User: What surface does this nanobody cover on its target, a thiamine-binding protein domain-containing protein from Streptomyces?

Target: MTGQSRRVYEIHVHVPVGKDAQELQEVISLILCPVPDHAPPCPVPWATAAVGTQINVGLYATEEEANRLLVEIATVAKGANVTLHHDVDPADYQELIRQYEIEAGPR

Starting nanobody: QLQLVESGGGLVQAGGSLRLSCTASGSGSQMGWFRQGPGKEREFVASISGSGDNTYYVDSVKGRFTISRDNAKNTLYLQMNSLKSEDTAVYYCAAVYTENNISTTHWGKGTRVTVSS

Modelled complex:
Amino acid sequence: MTGQSRRVYEIHVHVPVGKDAQELQEVISLILCPVPDHAPPCPVPWATAAVGTQINVGLYATEEEANRLLVEIATVAKGANVTLHHDVDPADYQELIRQYEIEAGPR
Amino acid sequence: QLQLVESGGGLVQAGGSLRLSCTASGSGSQMGWFRQGPGKEREFVASISGSGDNTYYVDSVKGRFTISRDNAKNTLYLQMNSLKSEDTAVYYCAAVYTENNISTTHWGKGTRVTVSS
Repeated sequence: MTGQSRRVYEIHVHVPVGKDAQELQEVISLILCPVPDHAPPCPVPWATAAVGTQINVGLYATEEEANRLLVEIATVAKGANVTLHHDVDPADYQELIRQYEIEAGPR
Repeated sequence: QLQLVESGGGLVQAGGSLRLSCTASGSGSQMGWFRQGPGKEREFVASISGSGDNTYYVDSVKGRFTISRDNAKNTLYLQMNSLKSEDTAVYYCAAVYTENNISTTHWGKGTRVTVSS
């Protein structure tokens, strides 16, 4: 661990009409975790959900990691509007934070 | 709106060098270079943190390309050495811009690099 502080971020991917949201969600998941097997852990704790025509990507990340993921997701999500949100309530992602703390250190 | 203008592309022989520049109309945070080769998808090349302290490269360019920035001039650079034919592409500048706690990625129009044997 680098010792950098982590925060909750959310990337919003607005899926254009006519595009398959599930296919895009799968591509995004491979960017987030190139090794889908649970061992080793993914570099950045993440979760995705489809919300209407939008894919929400929750992250527990350093700001540098979040910025890299924003640009990578924007690159593969051609034609979609992709935004990174900094002011996310950690309560919305408590399970993700808890899972990270279990995997990263002693309980 | 953040505007990005690339320059420095051209025709160069394999083994040669080029330096790309990207001038931004305002301050971005993380910046980077991407490229799109003929018939290929746009791919990551290199990125640099807002301070300039942290750099990242795709494996195929490590040791040959150097990313840097001059924050006083809002300018991003890519020094490309030991160029290969597979480096032929349109190179795009990208920058992360943040307003009201929302970050977006902004792209330049691209500059063409052709590496001939």

Expert: It covers a helix face, from target E64 to T75, and the neighboring strand and loop, around target T83 to D87. The binder's CDR3 loop pairs with that strand through backbone hydrogen bonds, while CDR1, CDR2 and framework residues meet the helix. Numbering is sequential along each chain, without an antibody scheme. Every structure and binding outcome here is computed, not measured.

User: Is predicted binding lower or higher after the binder mutations Q30N+V96M?

Expert: Much lower. At the start, Q30 in CDR1 rests against target N67, and V96 in CDR3 against target L70. The variant has no reliable placement, so its contacts cannot show whether the shorter amide or the longer methionine is responsible. The starting design remains the current lead.

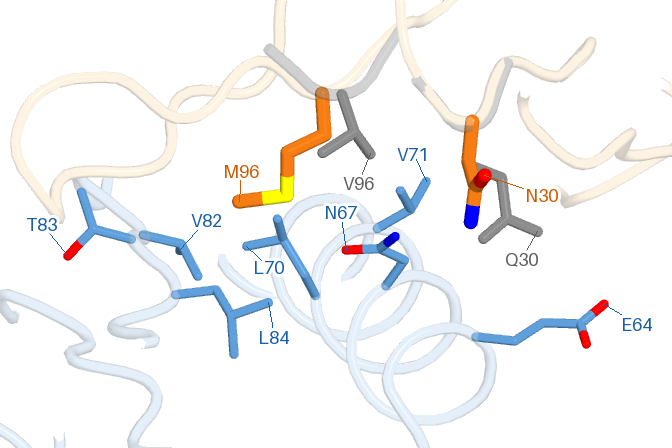
Q30N+V96M overlaid on the earlier pose near target N67, L70 and V71, with old side chains gray, new ones orange and target residues blue. Each close-up shows one of several predicted models, with close polar atoms joined by dashes; the text follows the consensus of the predictions, so the two can differ.

User: For N101R+T104S, which way does binding move?

Expert: Sharply downward, in the prediction. In the lead's CDR3, N101 makes a backbone hydrogen bond with target H86 and touches target D87, while T104 lies against target T83. With both changed, the model finds no dependable binding arrangement, and neither mutation can be singled out.

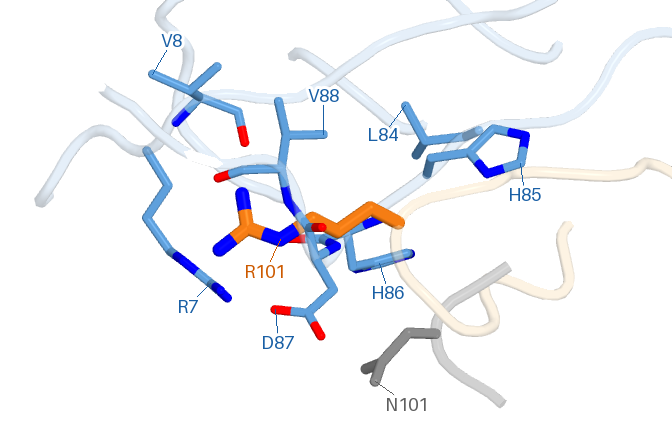
N101R overlaid on the earlier pose, near target H85, H86 and D87.

User: Does N101L alone push affinity up or down?

Expert: Down, as modelled, and the binder's placement becomes uncertain. Leucine has the backbone atoms needed to bond with target H86, but replaces a polar amide with a hydrophobic branch. It may suit the loop's shape less well, since asparagine adopts turn geometries that leucine disfavors.

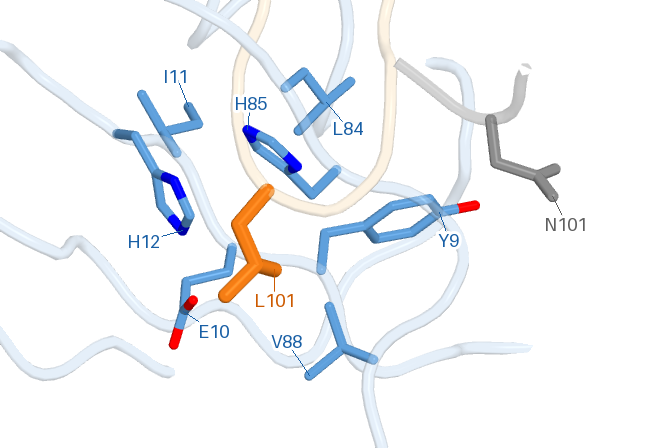
N101L overlaid on the earlier pose, near target L84, H85 and V88.

User: Would S47E likely compromise the binder's hold?

Expert: Unlikely; the hold is predicted to tighten. S47, at the start of CDR2, has no consistent target contact. The longer, negatively charged glutamate reaches target R68 on the helix and forms a salt bridge, which plausibly explains the gain. This variant becomes the current lead.

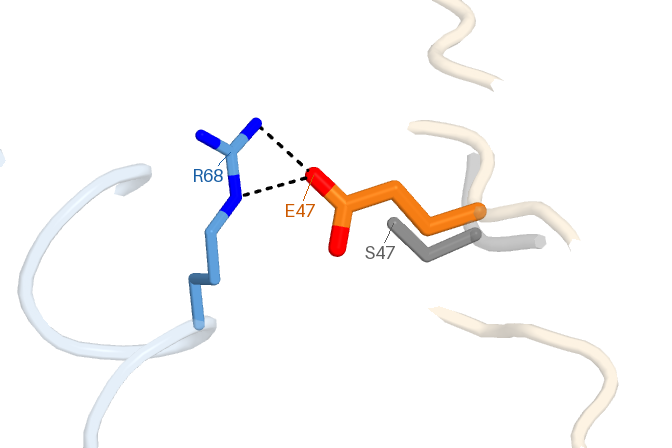
S47E beside target R68.

User: Is binding lower or higher after adding T104A?

Expert: Lower, by prediction. Binder T104 sits against target T83, whereas alanine only grazes target L70, V82 and T83. Alanine lacks both the hydroxyl and the branching of threonine, so it may support this strand-like stretch less well. The lead keeps T104.

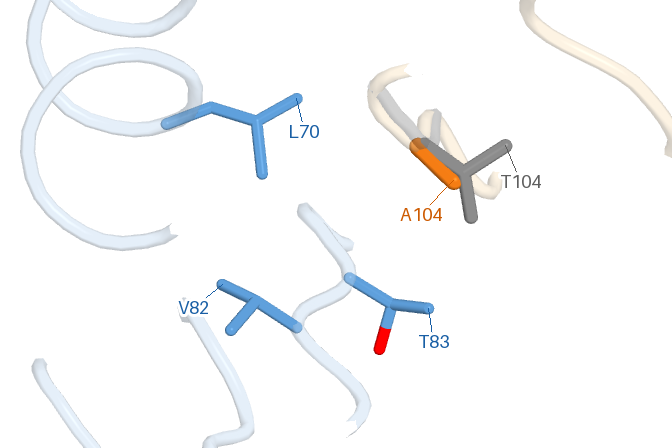
T104A with target L70, V82 and T83.

User: What direction does binding take with Y56Q+S103W?

Expert: Steeply downward, as computed. In the current lead, Y56 in CDR2 only brushes target R68, but S103 in CDR3 pairs its backbone with target L84 and hydrogen bonds to target H86. The variant cannot be placed with confidence. Tryptophan may be too bulky here, though its effect is not isolated.

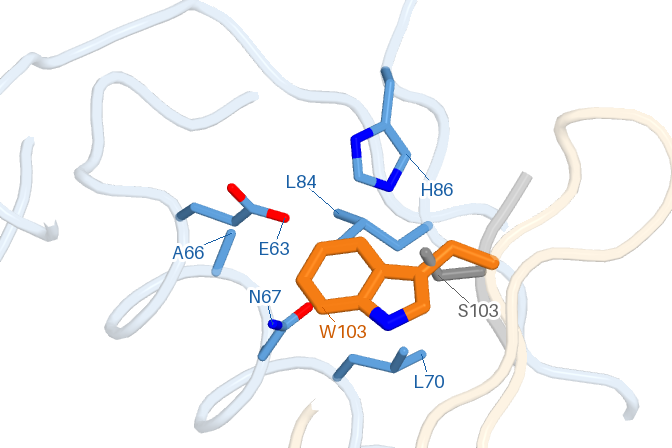
S103W overlaid on the earlier pose, among target N67, L70, L84 and H86.

User: In your view, does G28V+D53S move affinity up or down?

Expert: Up, according to the prediction. Neither position 28 in CDR1 nor 53 in CDR2 holds a steady target contact, before or after. Elsewhere, binder N54 and Y56 settle against target E64, with Y56 adding a hydrogen bond, while binder W107 leaves target V71. An indirect effect on loop shape is possible, but the contacts do not establish it. Both mutations join S47E in the current lead.

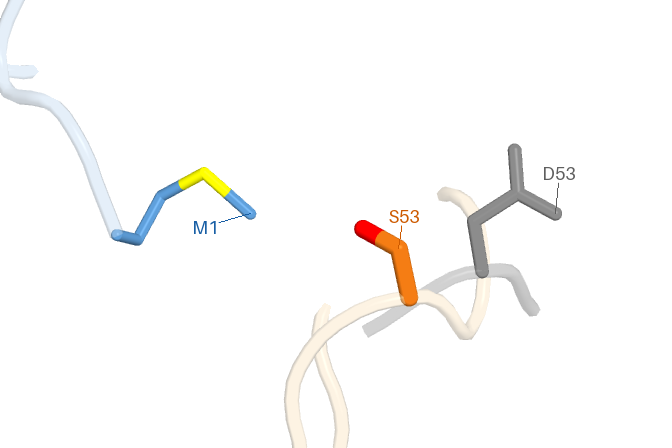
D53S, with target M1 drawn.

User: Is T105W likely to weaken the hold?

Expert: Yes, the predicted hold is far weaker. T105 in CDR3 lies against target V71 and A74, and tryptophan meets the same pair. However, binder Y56 loses its hydrogen bond and packing with target E64. The large ring may shift how the binder sits on the helix.

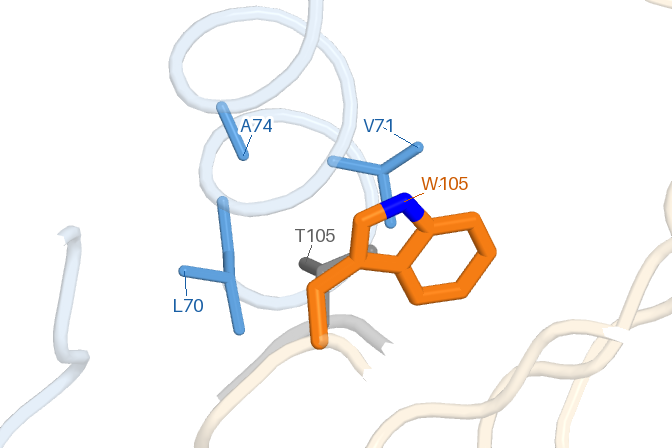
T105W against target L70, V71 and A74.

User: After I102V+T104I, is binding lower or higher?

Expert: Far lower in the model. Binder I102 spans target T83 and H85, and binder T104 also meets T83. The variant trims one side chain and makes the other larger and nonpolar, leaving no trustworthy pose. The fit along the strand may be disturbed by either mutation or both.

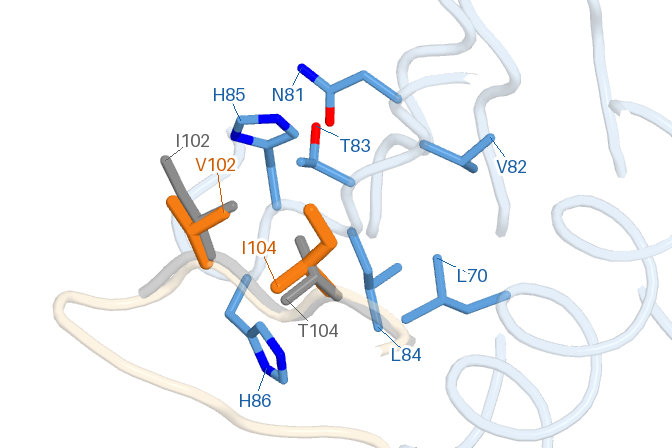
I102V+T104I near target V82, T83, L84 and H85.

User: Which way does binding shift for T105V?

Expert: Neither way appreciably, as predicted. Swapping threonine's hydroxyl for a methyl keeps the contacts with target V71 and A74 and adds target L70. Meanwhile, binder F34 loses target T75 and binder Y56 loses target E64, so gains and losses may cancel. That same Y56 loss is therefore unlikely to explain T105W by itself. The lead is unchanged.

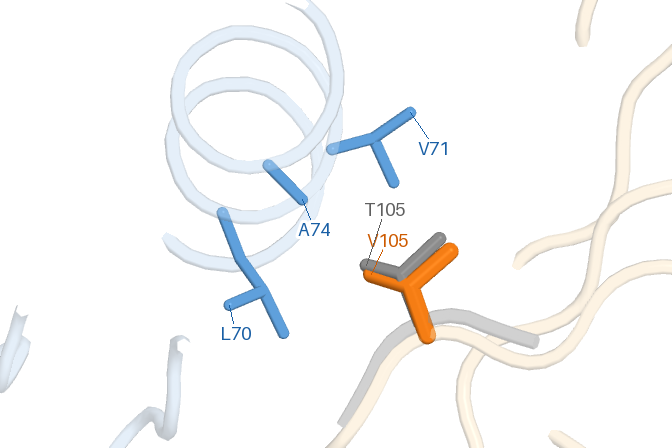
T105V with target L70, V71 and A74.

User: Do you expect Q30L+T105L to push affinity up or down?

Expert: Up, in the computed comparison. Binder Q30 touches only target N67, whereas L30 also reaches target R68 and V71. Binder L105 retains the contacts with target V71 and A74. Leucine plausibly suits this partly hydrophobic helix face, though neither mutation can take the credit alone. Both enter the current lead.

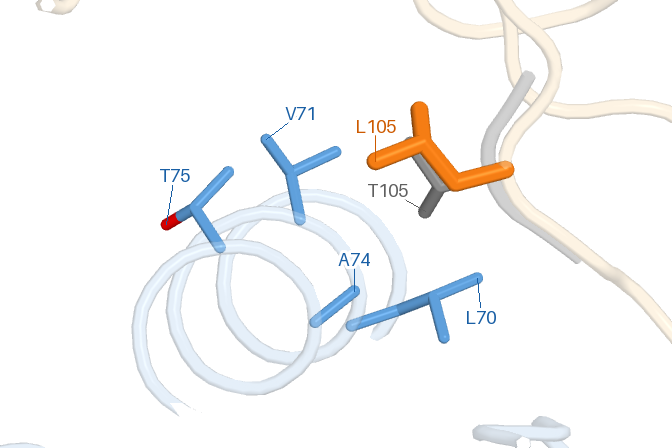
T105L near target L70, V71, A74 and T75.

User: Would E47D+S103W compromise the hold?

Expert: Yes, a large loss is predicted. The shorter D47 keeps the salt bridge to target R68 but loses glutamate's packing against it. W103 preserves serine's hydrogen bonds to target L84 and H86 and adds contacts with target E63 and N67. Those extra contacts may come with crowding, although the shortened acid could also contribute.

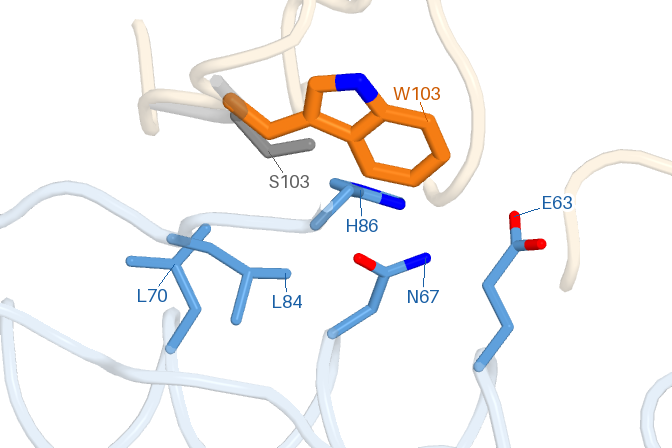
S103W among target E63, N67, L84 and H86.

User: Does L30N+I102H leave binding lower or higher?

Expert: Lower, as modelled. N30 keeps target N67 but gives up leucine's reach to target R68 and V71. H102 stays against target H85 and gains a hydrogen bond to it, yet loses target T83. The new polar bond apparently fails to repay the hydrophobic packing lost across the two sites.

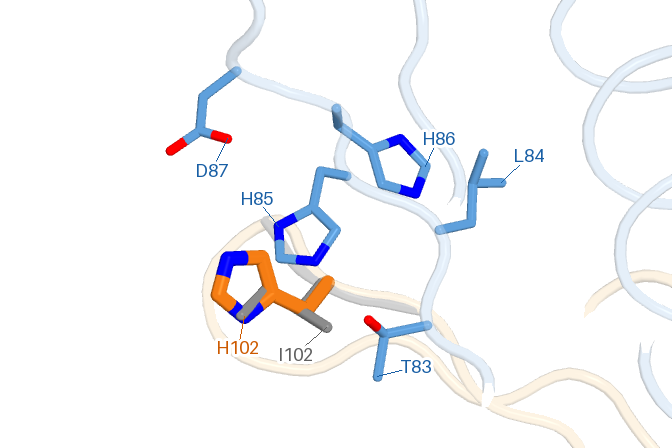
I102H near target T83, H85 and H86.

User: For S29A+L30A, what is the direction of any change?

Expert: Predicted binding is essentially level. In CDR1, S29 loses its hydrogen bond to target N67, and L30 its packing along the helix; both alanines merely skim that asparagine. The contacts do not explain this tolerance, which cautions against crediting L30 alone for the earlier gain. The current lead stays.

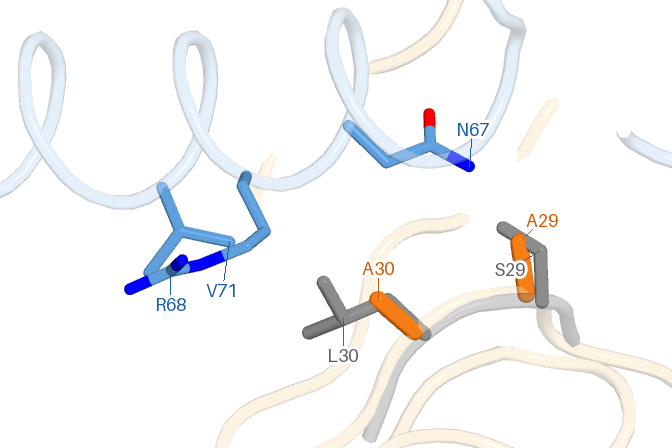
S29A+L30A beside target N67, R68 and V71.

User: Would you say T98N sends affinity up or down?

Expert: Neither, it seems from the prediction. T98 in CDR3 has only glancing contact with target H86. Asparagine rests against that histidine more fully, and binder N101 gains packing there too. The added contact brings no evident benefit, so the mutation is not carried forward.

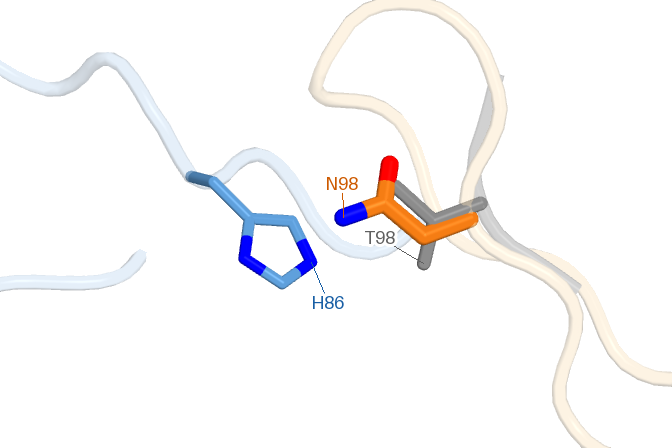
T98N beside target H86.

User: Is Y56K+T98Q likely to loosen the hold?

Expert: Unlikely; the modelled hold stays about the same. Binder Y56 leans on target R68, while K56 finds no steady partner. Q98 comes closer against target H86 than threonine does, and binder L30 loses target V71. Either these changes offset each other or none matters much. Neither mutation is kept.

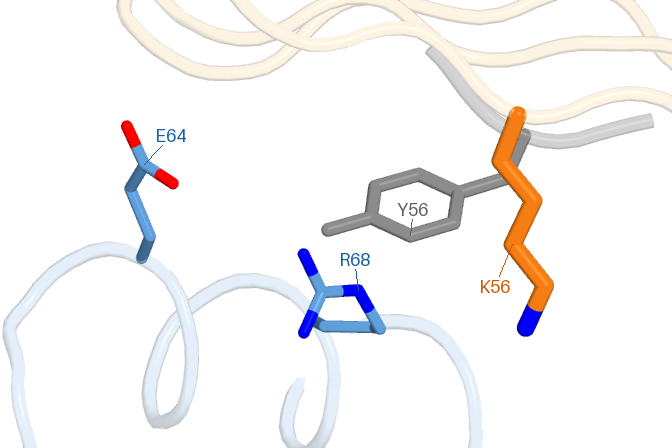
Y56K with target E64 and R68.

User: Is binding lower or higher with S29Y+T104S?

Expert: Much lower, by prediction. Y29 trades serine's hydrogen bond to target N67 for faint contact with target E63 and N67. S104 trades threonine's packing on target T83 for faint contact with target L70, V82 and T83. Since S29A+L30A loses the same hydrogen bond without evident cost, tyrosine's bulk is a more plausible problem than the missing bond.

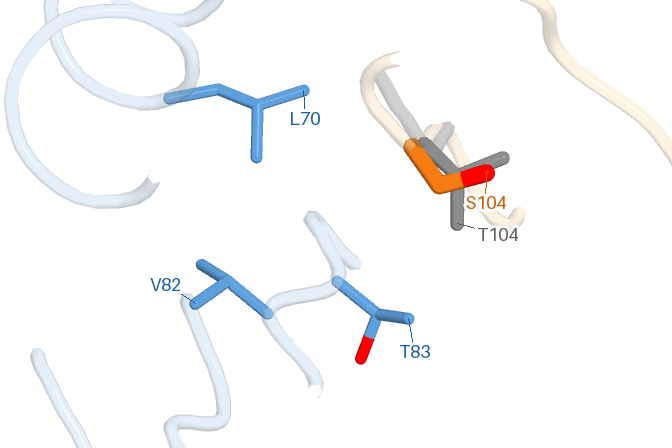
T104S near target L70, V82 and T83.

User: Which direction does binding go for N101G+T104S?

Expert: No real change is predicted, and the lead stands. G101 keeps the backbone bond to target H86 while losing asparagine's contact with target D87, consistent with backbone shape mattering most there. S104 again only grazes the target. Its tolerance here points toward S29Y in the previous loss, unless glycine is compensating.

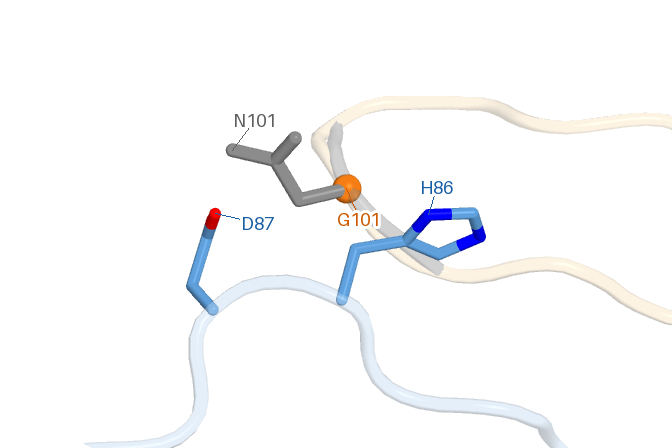
N101G beside target H86 and D87.

User: Does N54Y+S103Y drive affinity up or down?

Expert: Far down, as computed. In the lead, N54 in CDR2 touches and hydrogen bonds to target E64, while S103 bonds to target L84 and H86. With two aromatic rings replacing these small polar groups, no convincing pose emerges. Crowding is a reasonable inference, but the two sites cannot be separated.

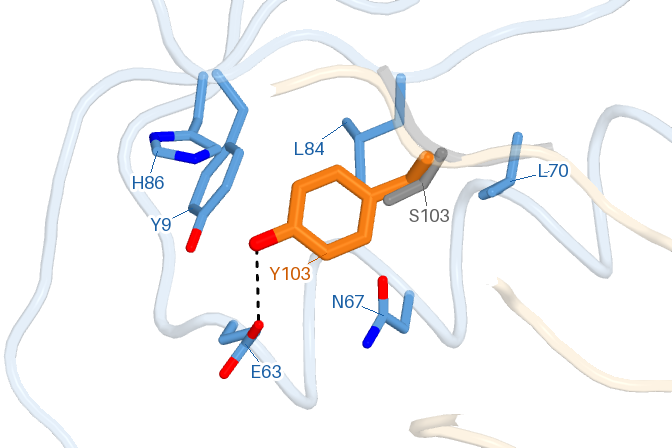
S103Y overlaid on the earlier pose, near target N67, L70, L84 and H86.

User: Which design ranks best overall, and what does this target want from a binder?

Expert: The best carries G28V+Q30L+S47E+D53S+T105L. It is predicted to bind far better than the start, with a confidently modelled interface.

Its sequence: QLQLVESGGGLVQAGGSLRLSCTASGSVSLMGWFRQGPGKEREFVAEISGSGSNTYYVDSVKGRFTISRDNAKNTLYLQMNSLKSEDTAVYYCAAVYTENNISTLHWGKGTRVTVSS

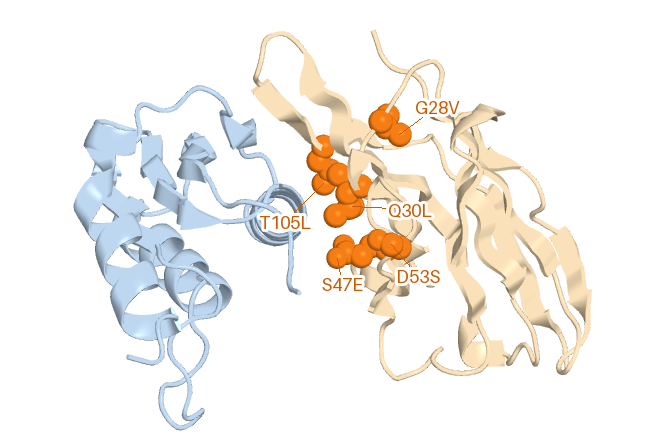
The whole final complex, with the target pale blue, the binder pale orange and side chains that differ from the start as orange spheres.

Along the target's strand, the predictions favor a CDR3 whose backbone bonds to target L84 and H86. That goes with asparagine, or possibly glycine, at binder 101, isoleucine at 102 across target T83 and H85, a small serine at 103, and threonine at 104, where serine is tolerated in one pairing.

On the helix, they favor glutamate at binder 47 opposite target R68, the one gain traced to a single mutation. Binder F34, V96 and L105 cover the hydrophobic patch around target L70, V71 and A74, with L30 alongside, though alanine there is tolerated together with S29A. At the edges, binder N54 hydrogen bonds to target E64 and binder E41 forms a salt bridge with target K78. Binder V28 and S53 are favored as a pair despite making no steady contact.

The predictions argue against leucine at binder 101, alanine at 104 and tryptophan at 105. Aromatics at 29 and 103 also look unfavorable, though they appear only in double mutations. Extra contacts alone do not ensure better predicted binding: this surface appears to favor moderate hydrophobic side chains, complementary charges and an uncrowded backbone pairing.